Scientist: The target is protein-glutamate methylesterase from Campylobacterales, possibly a single domain of it.

Target sequence: MNQKLILIGTSTGGPGHLKKLLHDIILPQNTSIVIAQHMGKSYLPSFVSQFNEEINSQVVLLQKKEILKNKVYICEKNSVILPSKIITADICDQVTIFNPNVNILFSSATQICKYAQVLAILLTGIGDDGATAINELYKSGAQCIAESEETAIAFGMPKRAKELNPKLQSAPLNEIKIKLERFINE

Starting binder: PGRIGRYRVDVDVEQEGEIFVVDAILTRDDGKIFFVAFQPRADLTDEELEELIERIIRKQIEWDENN

Colleague: All structures and binding outcomes here are computed predictions, not laboratory measurements.

Scientist: The first candidate is I19T+Q60T. Binder I19, on strand 3, rests against target I97 and F98, while Q60, on the helix, grazes target G13 and I153. Does the pair raise, lower or preserve binding?

Colleague: It lowers predicted binding, and no reliable bound arrangement emerges. Threonine may be too small and polar to cover I97 and F98, but either substitution could be responsible.

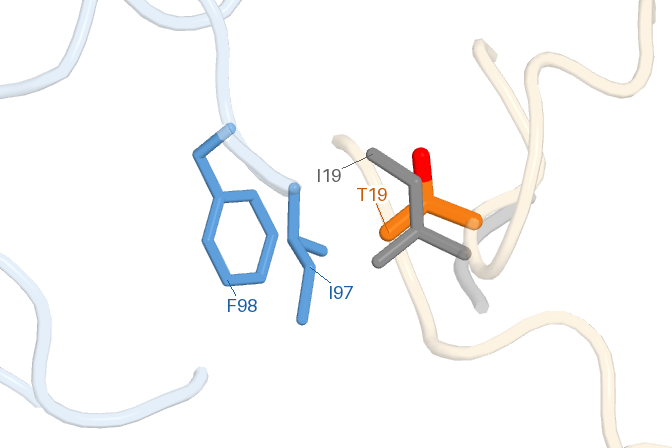
I19T beside target I97 and F98, with the old side chain gray, the new one orange and target residues blue. Each close-up shows one of several predicted models, with close polar atoms joined by dashes; the text goes by what most predictions agree on, which may be fewer bonds.

Scientist: Binder Q39, on strand 4, lies against target H38 and F98. Is Q39S tolerated without loss of affinity?

Colleague: No, predicted affinity falls, and the binder's placement is again uncertain. Serine is probably too short to fill the space glutamine occupies.

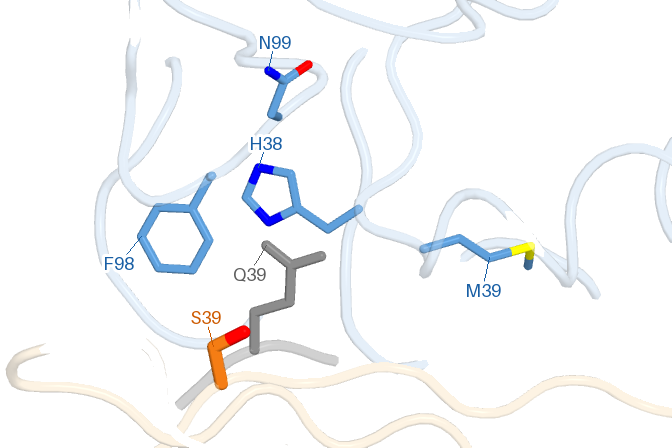
Q39S with target H38, M39, F98 and N99.

Scientist: Would P1M hurt the binder's grip? That proline is in the N-terminal loop and has no lasting target contact.

Colleague: No, it is predicted to improve the grip greatly, and becomes the baseline. Methionine makes no lasting contact either. Binder F35 gains one with target M39, but the contacts don't explain so large an effect.

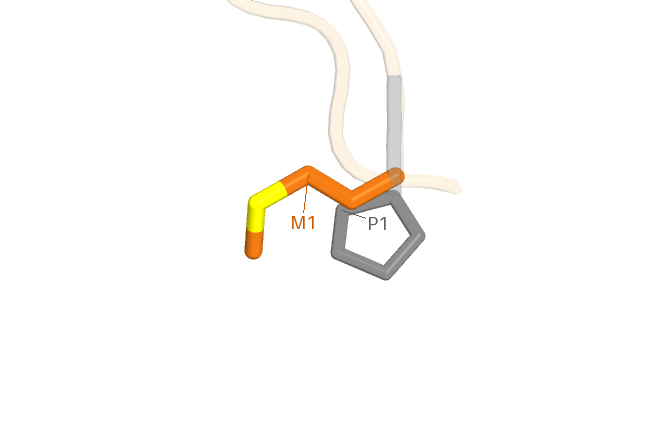
P1M, with no target residue close enough to draw.

Scientist: Binder R41, on strand 4, brushes target I97 and F98. W63, on the helix, contacts target G16, H17, K20 and I153, hydrogen bonding to H17. Which way does R41Y+W63F move binding?

Colleague: Predicted binding rises, so both substitutions join the baseline. Y41 settles against F98. F63 keeps H17, K20 and I153 without the hydrogen bond, and binder N67 adds a backbone hydrogen bond to target K20. Aromatic packing on F98 or a smaller ring at 63 could help; this candidate can't separate them.

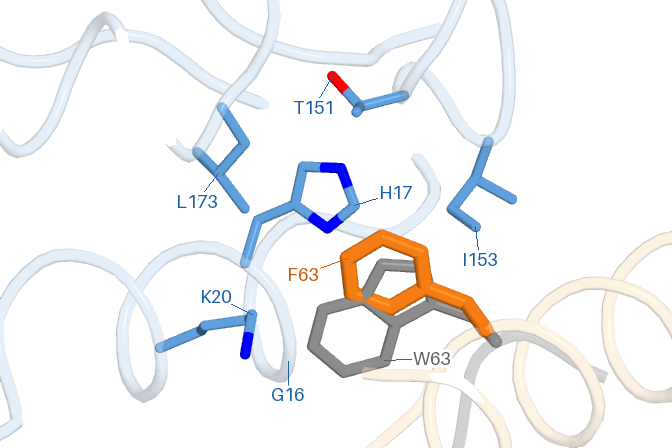
W63F among target G16, H17, K20 and I153.

Scientist: Binder D23, on strand 3, hydrogen bonds to the backbone of target G40 and leans on Y43. Does affinity survive D23T+Q39H, which also replaces the glutamine beside target H38 and F98?

Colleague: No, the predicted loss is large. T23 keeps Y43 but loses the hydrogen bond, while the new histidine touches target H38, M39 and F98. The missing bond may matter, or a rigid ring may fit poorly at 39.

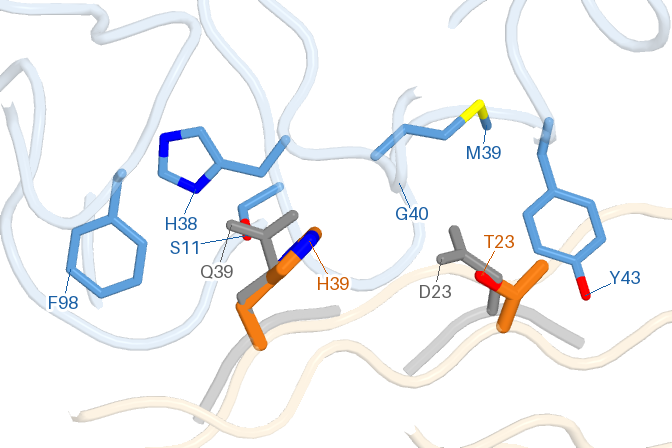
Q39H and D23T near target H38, M39, G40, Y43 and F98.

Scientist: Would E18Q+D23L weaken the grip? Binder E18 sits in a loop against target I97, and D23 has its contacts with target G40 and Y43.

Colleague: Yes, weaker binding is expected. Q18 still meets I97 and L23 still meets Y43, but leucine's side chain cannot hydrogen bond to G40, and binder I25 leaves Y43. Those losses are plausible causes, though E18Q may contribute.

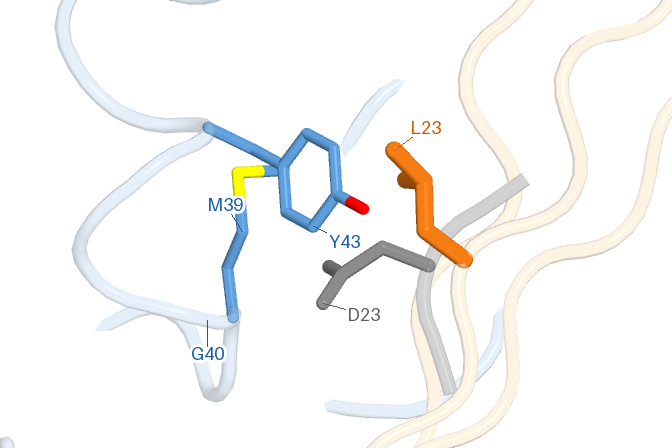
D23L beside target M39, G40 and Y43.

Scientist: Binder F38, on strand 4, sits against target T12. Does F38N raise, lower or preserve binding?

Colleague: It sharply lowers predicted binding, and the binder shifts. Asparagine contacts target H38 and M39 instead. Binder G31, K32 and I33 make new contacts with target Q50, E54 and K19 respectively, while binder E18 and I19 leave the target's I97/F98 patch. The large nonpolar ring probably helps seat the whole sheet.

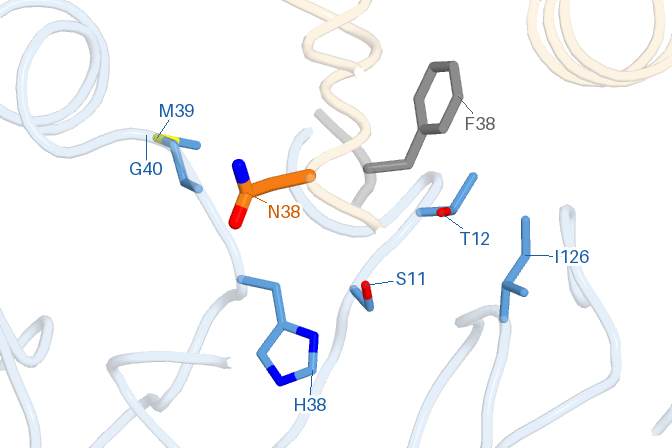
F38N with target T12, H38, M39 and I126.

Scientist: Binder Y41 lies against target F98. Is Y41V tolerated?

Colleague: No, some predicted affinity is lost. Valine makes no lasting target contact, and binder F63 loses target K20. A short side chain apparently cannot reach F98 from here.

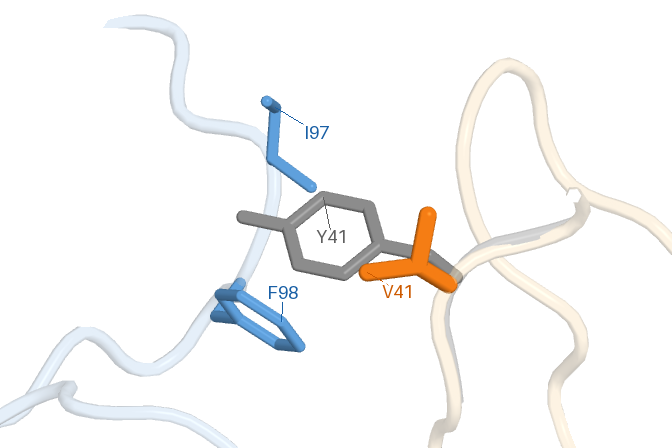
Y41V near target I97 and F98.

Scientist: Would V21T hurt the grip? This strand 3 valine only skims target G40.

Colleague: Yes, severely, according to the prediction. Threonine contacts target M39 and G40, while binder I19 loses target F98. The two side chains are similar in shape, so the likely cost is burying a hydroxyl without a partner. Closer contact need not be favorable contact.

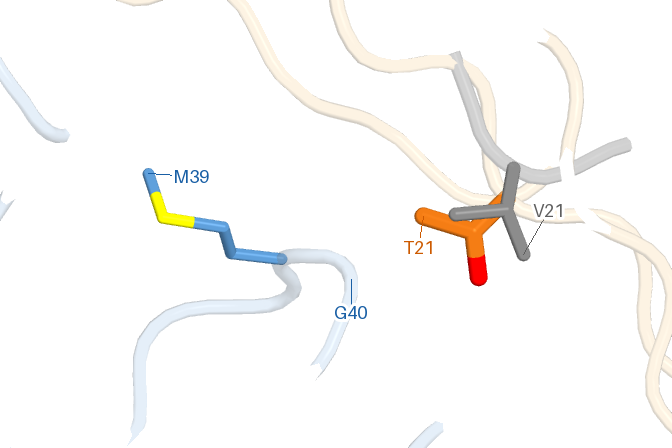
V21T beside target M39 and G40.

Scientist: Binder K59, on the helix, lies along target I153 and hydrogen bonds to its backbone. D23 has its bond to target G40 and its contact with Y43. What does D23E+K59A do to binding?

Colleague: It lowers it in the prediction. E23 keeps both of aspartate's interactions, whereas A59 touches I153 without the hydrogen bond. Binder F35 gains target Y43, and binder I19 loses target I97. Losing lysine's bond is a reasonable suspect, but the longer acid could also disturb the fit.

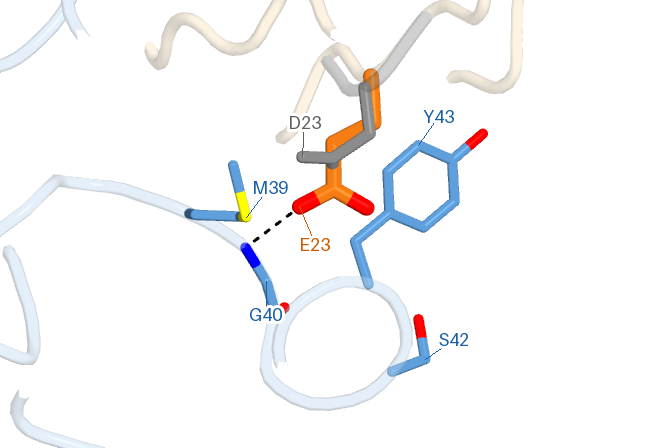
D23E with target M39, G40, S42 and Y43.

Scientist: Is D23F+Q39T tolerated? It replaces the aspartate at target G40 and Y43, and the glutamine at target H38 and F98.

Colleague: No, predicted affinity drops steeply. F23 meets target M39 and Y43 without bonding to G40, and T39 keeps H38 and F98. Binder A37 gains a backbone hydrogen bond to target G13, but binder I33 loses its own to target Q50, and binder I19 and I25 lose contacts too. The bulky ring may displace the sheet, though the shorter residue at 39 could share the blame.

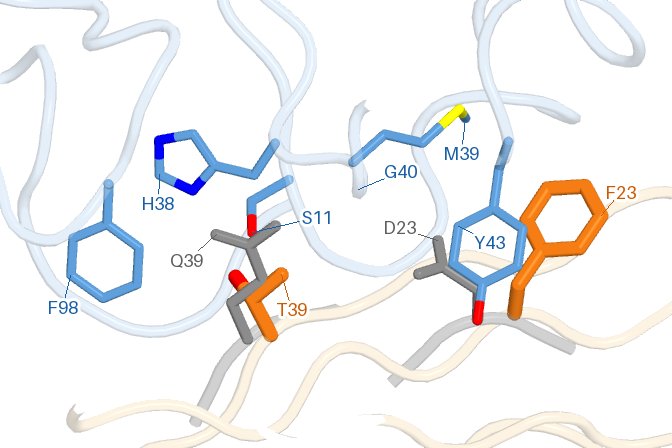
Q39T and D23F near target H38, M39, G40, Y43 and F98.

Scientist: Would F38T+K59F hurt? Binder F38 covers target T12, and K59 bonds to the backbone of target I153.

Colleague: Yes, binding is predicted to be much weaker, with no dependable placement of the binder. Losing the ring at 38 fits the F38N result, but phenylalanine at 59 also cannot supply lysine's hydrogen bond.

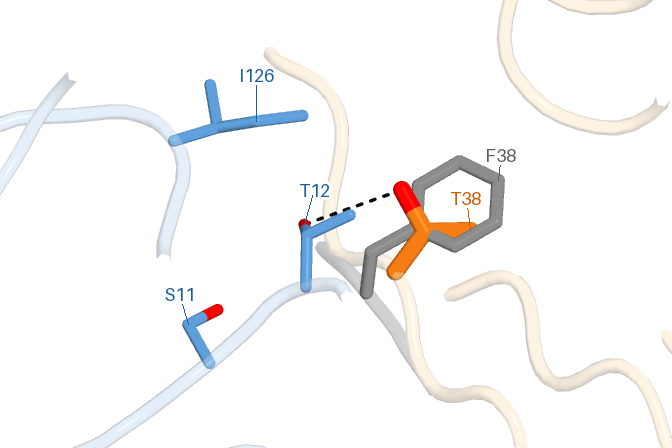
F38T near target S11, T12 and I126.

Scientist: Binder Q60 lightly touches target G13, G16 and I153. Does Q60E raise, lower or preserve binding?

Colleague: It raises predicted binding and enters the baseline. Glutamate hydrogen bonds to the backbone of G13, probably because a carboxylate is a strong acceptor for an exposed backbone NH. Binder F63 gains target G16, and binder N67 bonds to target K20 through its side chain instead of its backbone.

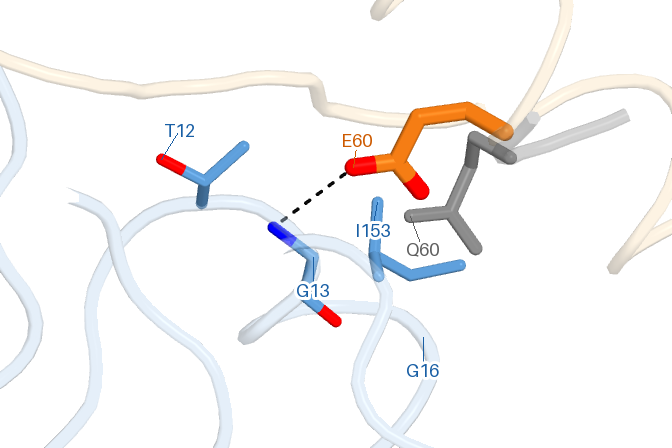
Q60E with target T12, G13, G16 and I153.

Scientist: Binder I19 rests on target I97 and F98. Can it become I19W without losing affinity?

Colleague: No, the computed loss is large. Tryptophan touches both residues, and binder Q39 picks up F98, but binder E18 loses I97 and Y41 loses F98. Q39 also gives up a hydrogen bond that it makes to target N99's backbone in the baseline. The big ring seems to crowd out its neighbors.

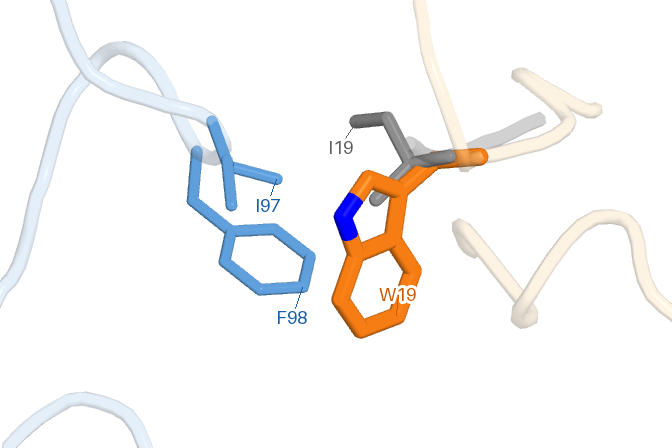
I19W against target I97 and F98.

Scientist: Would P40V+D64I hurt the grip? Neither binder P40, on strand 4, nor D64, on the helix, keeps any contact with the target.

Colleague: No, the grip is predicted to improve, and both are carried forward. V40 reaches target I126, binder Q39 gains target F98, and Y41 adds target I97. I64 stays off the target. Valine suits both a strand and a nonpolar partner, though its effect isn't isolated from D64I.

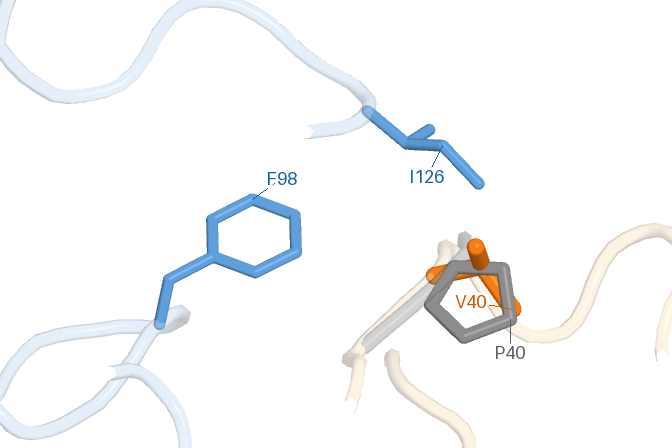
P40V near target F98 and I126.

Scientist: Binder D12, on strand 2, touches and hydrogen bonds to target Y43, while D23 touches that ring and bonds to target G40. Where does D12V+D23Y take binding?

Colleague: Down, in the prediction. V12 hardly reaches Y43, and Y23 lies against target M39 and Y43. Both hydrogen bonds disappear, as do those of binder E60 and N67, and binder I25 leaves Y43. This site seems to want polar partners as well as packing.

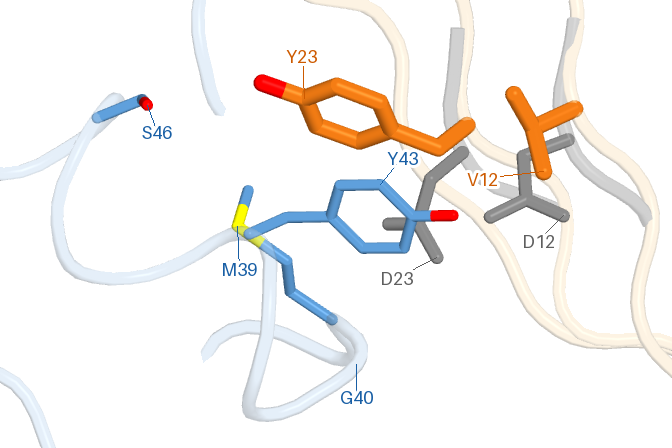
D23Y and D12V with target M39, G40, Y43 and S46.

Scientist: Is Y41R+N66D tolerated? Binder Y41 now covers target I97 and F98, and N66, on the helix, has no stable target contact.

Colleague: Yes, predicted affinity is about unchanged, and the baseline stays. R41 only brushes those residues, and D66 remains off the target. Unless N66D offsets a loss, the ring is dispensable, and long arginine may serve where short valine does not.

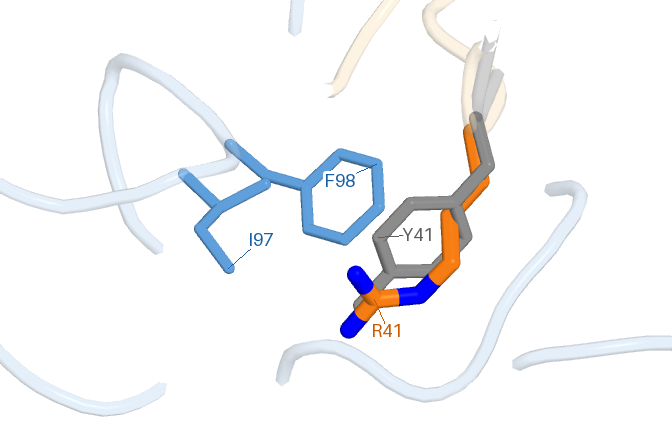
Y41R near target I97 and F98.

Scientist: Would E18Q+E60Y hurt the grip? Binder E18 leans on target I97, and E60 bonds to the backbone of target G13.

Colleague: Yes, binding is predicted to weaken. Q18 scarcely reaches I97. Y60 lies against target G13 and G16 and bonds to G16's backbone instead, while binder F38 gains target I126. These new contacts apparently don't make up for what the glutamates provide, though neither substitution is isolated.

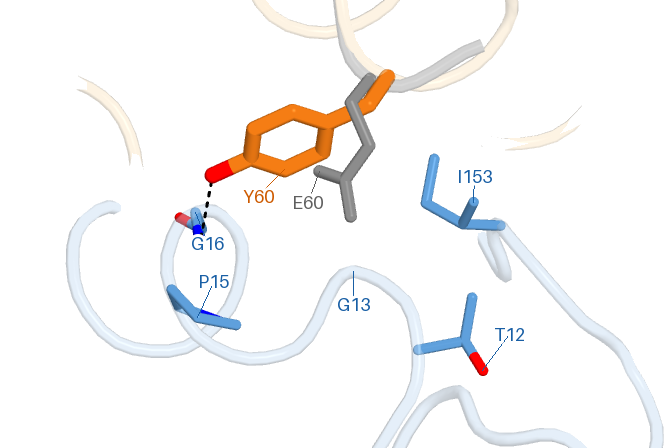
E60Y with target G13, P15 and G16.

Scientist: Which design is best overall?

Colleague: The one carrying P1M+P40V+R41Y+Q60E+W63F+D64I. It is predicted to bind far better than the start, with a confidently modelled interface.

Final binder: MGRIGRYRVDVDVEQEGEIFVVDAILTRDDGKIFFVAFQVYADLTDEELEELIERIIRKEIEFIENN

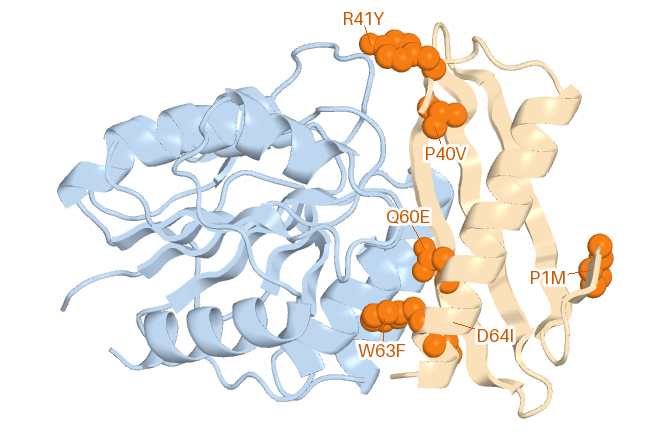
The whole final complex, with the target pale blue, the binder pale orange and side chains that differ from the start as orange spheres.

Scientist: What does this target want from a binder?

Colleague: The predictions favor a sheet with closely fitted nonpolar side chains: binder F38 on target T12, I19 on target I97 and F98, V21 near target G40, and probably V40 on target I126. Binder F35, never varied, covers target P15, S46, F47 and Q50. On the helix, binder F63 lies against target G16, H17, K20 and L173. Position 41 seems to need length, either tyrosine or arginine.

They also favor polar side chains that reach the target's backbone: binder E60 to G13, Q39 to N99, D23 to G40 and K59 to I153, along with binder D12 bonding to target Y43's side chain. The evidence is most direct for E60 and Q39, since the others change only in pairs. The predictions argue against small polar residues at binder positions 21 and 38, tryptophan at 19, shortening 39 or 41, and trading those hydrogen bonds for extra bulk.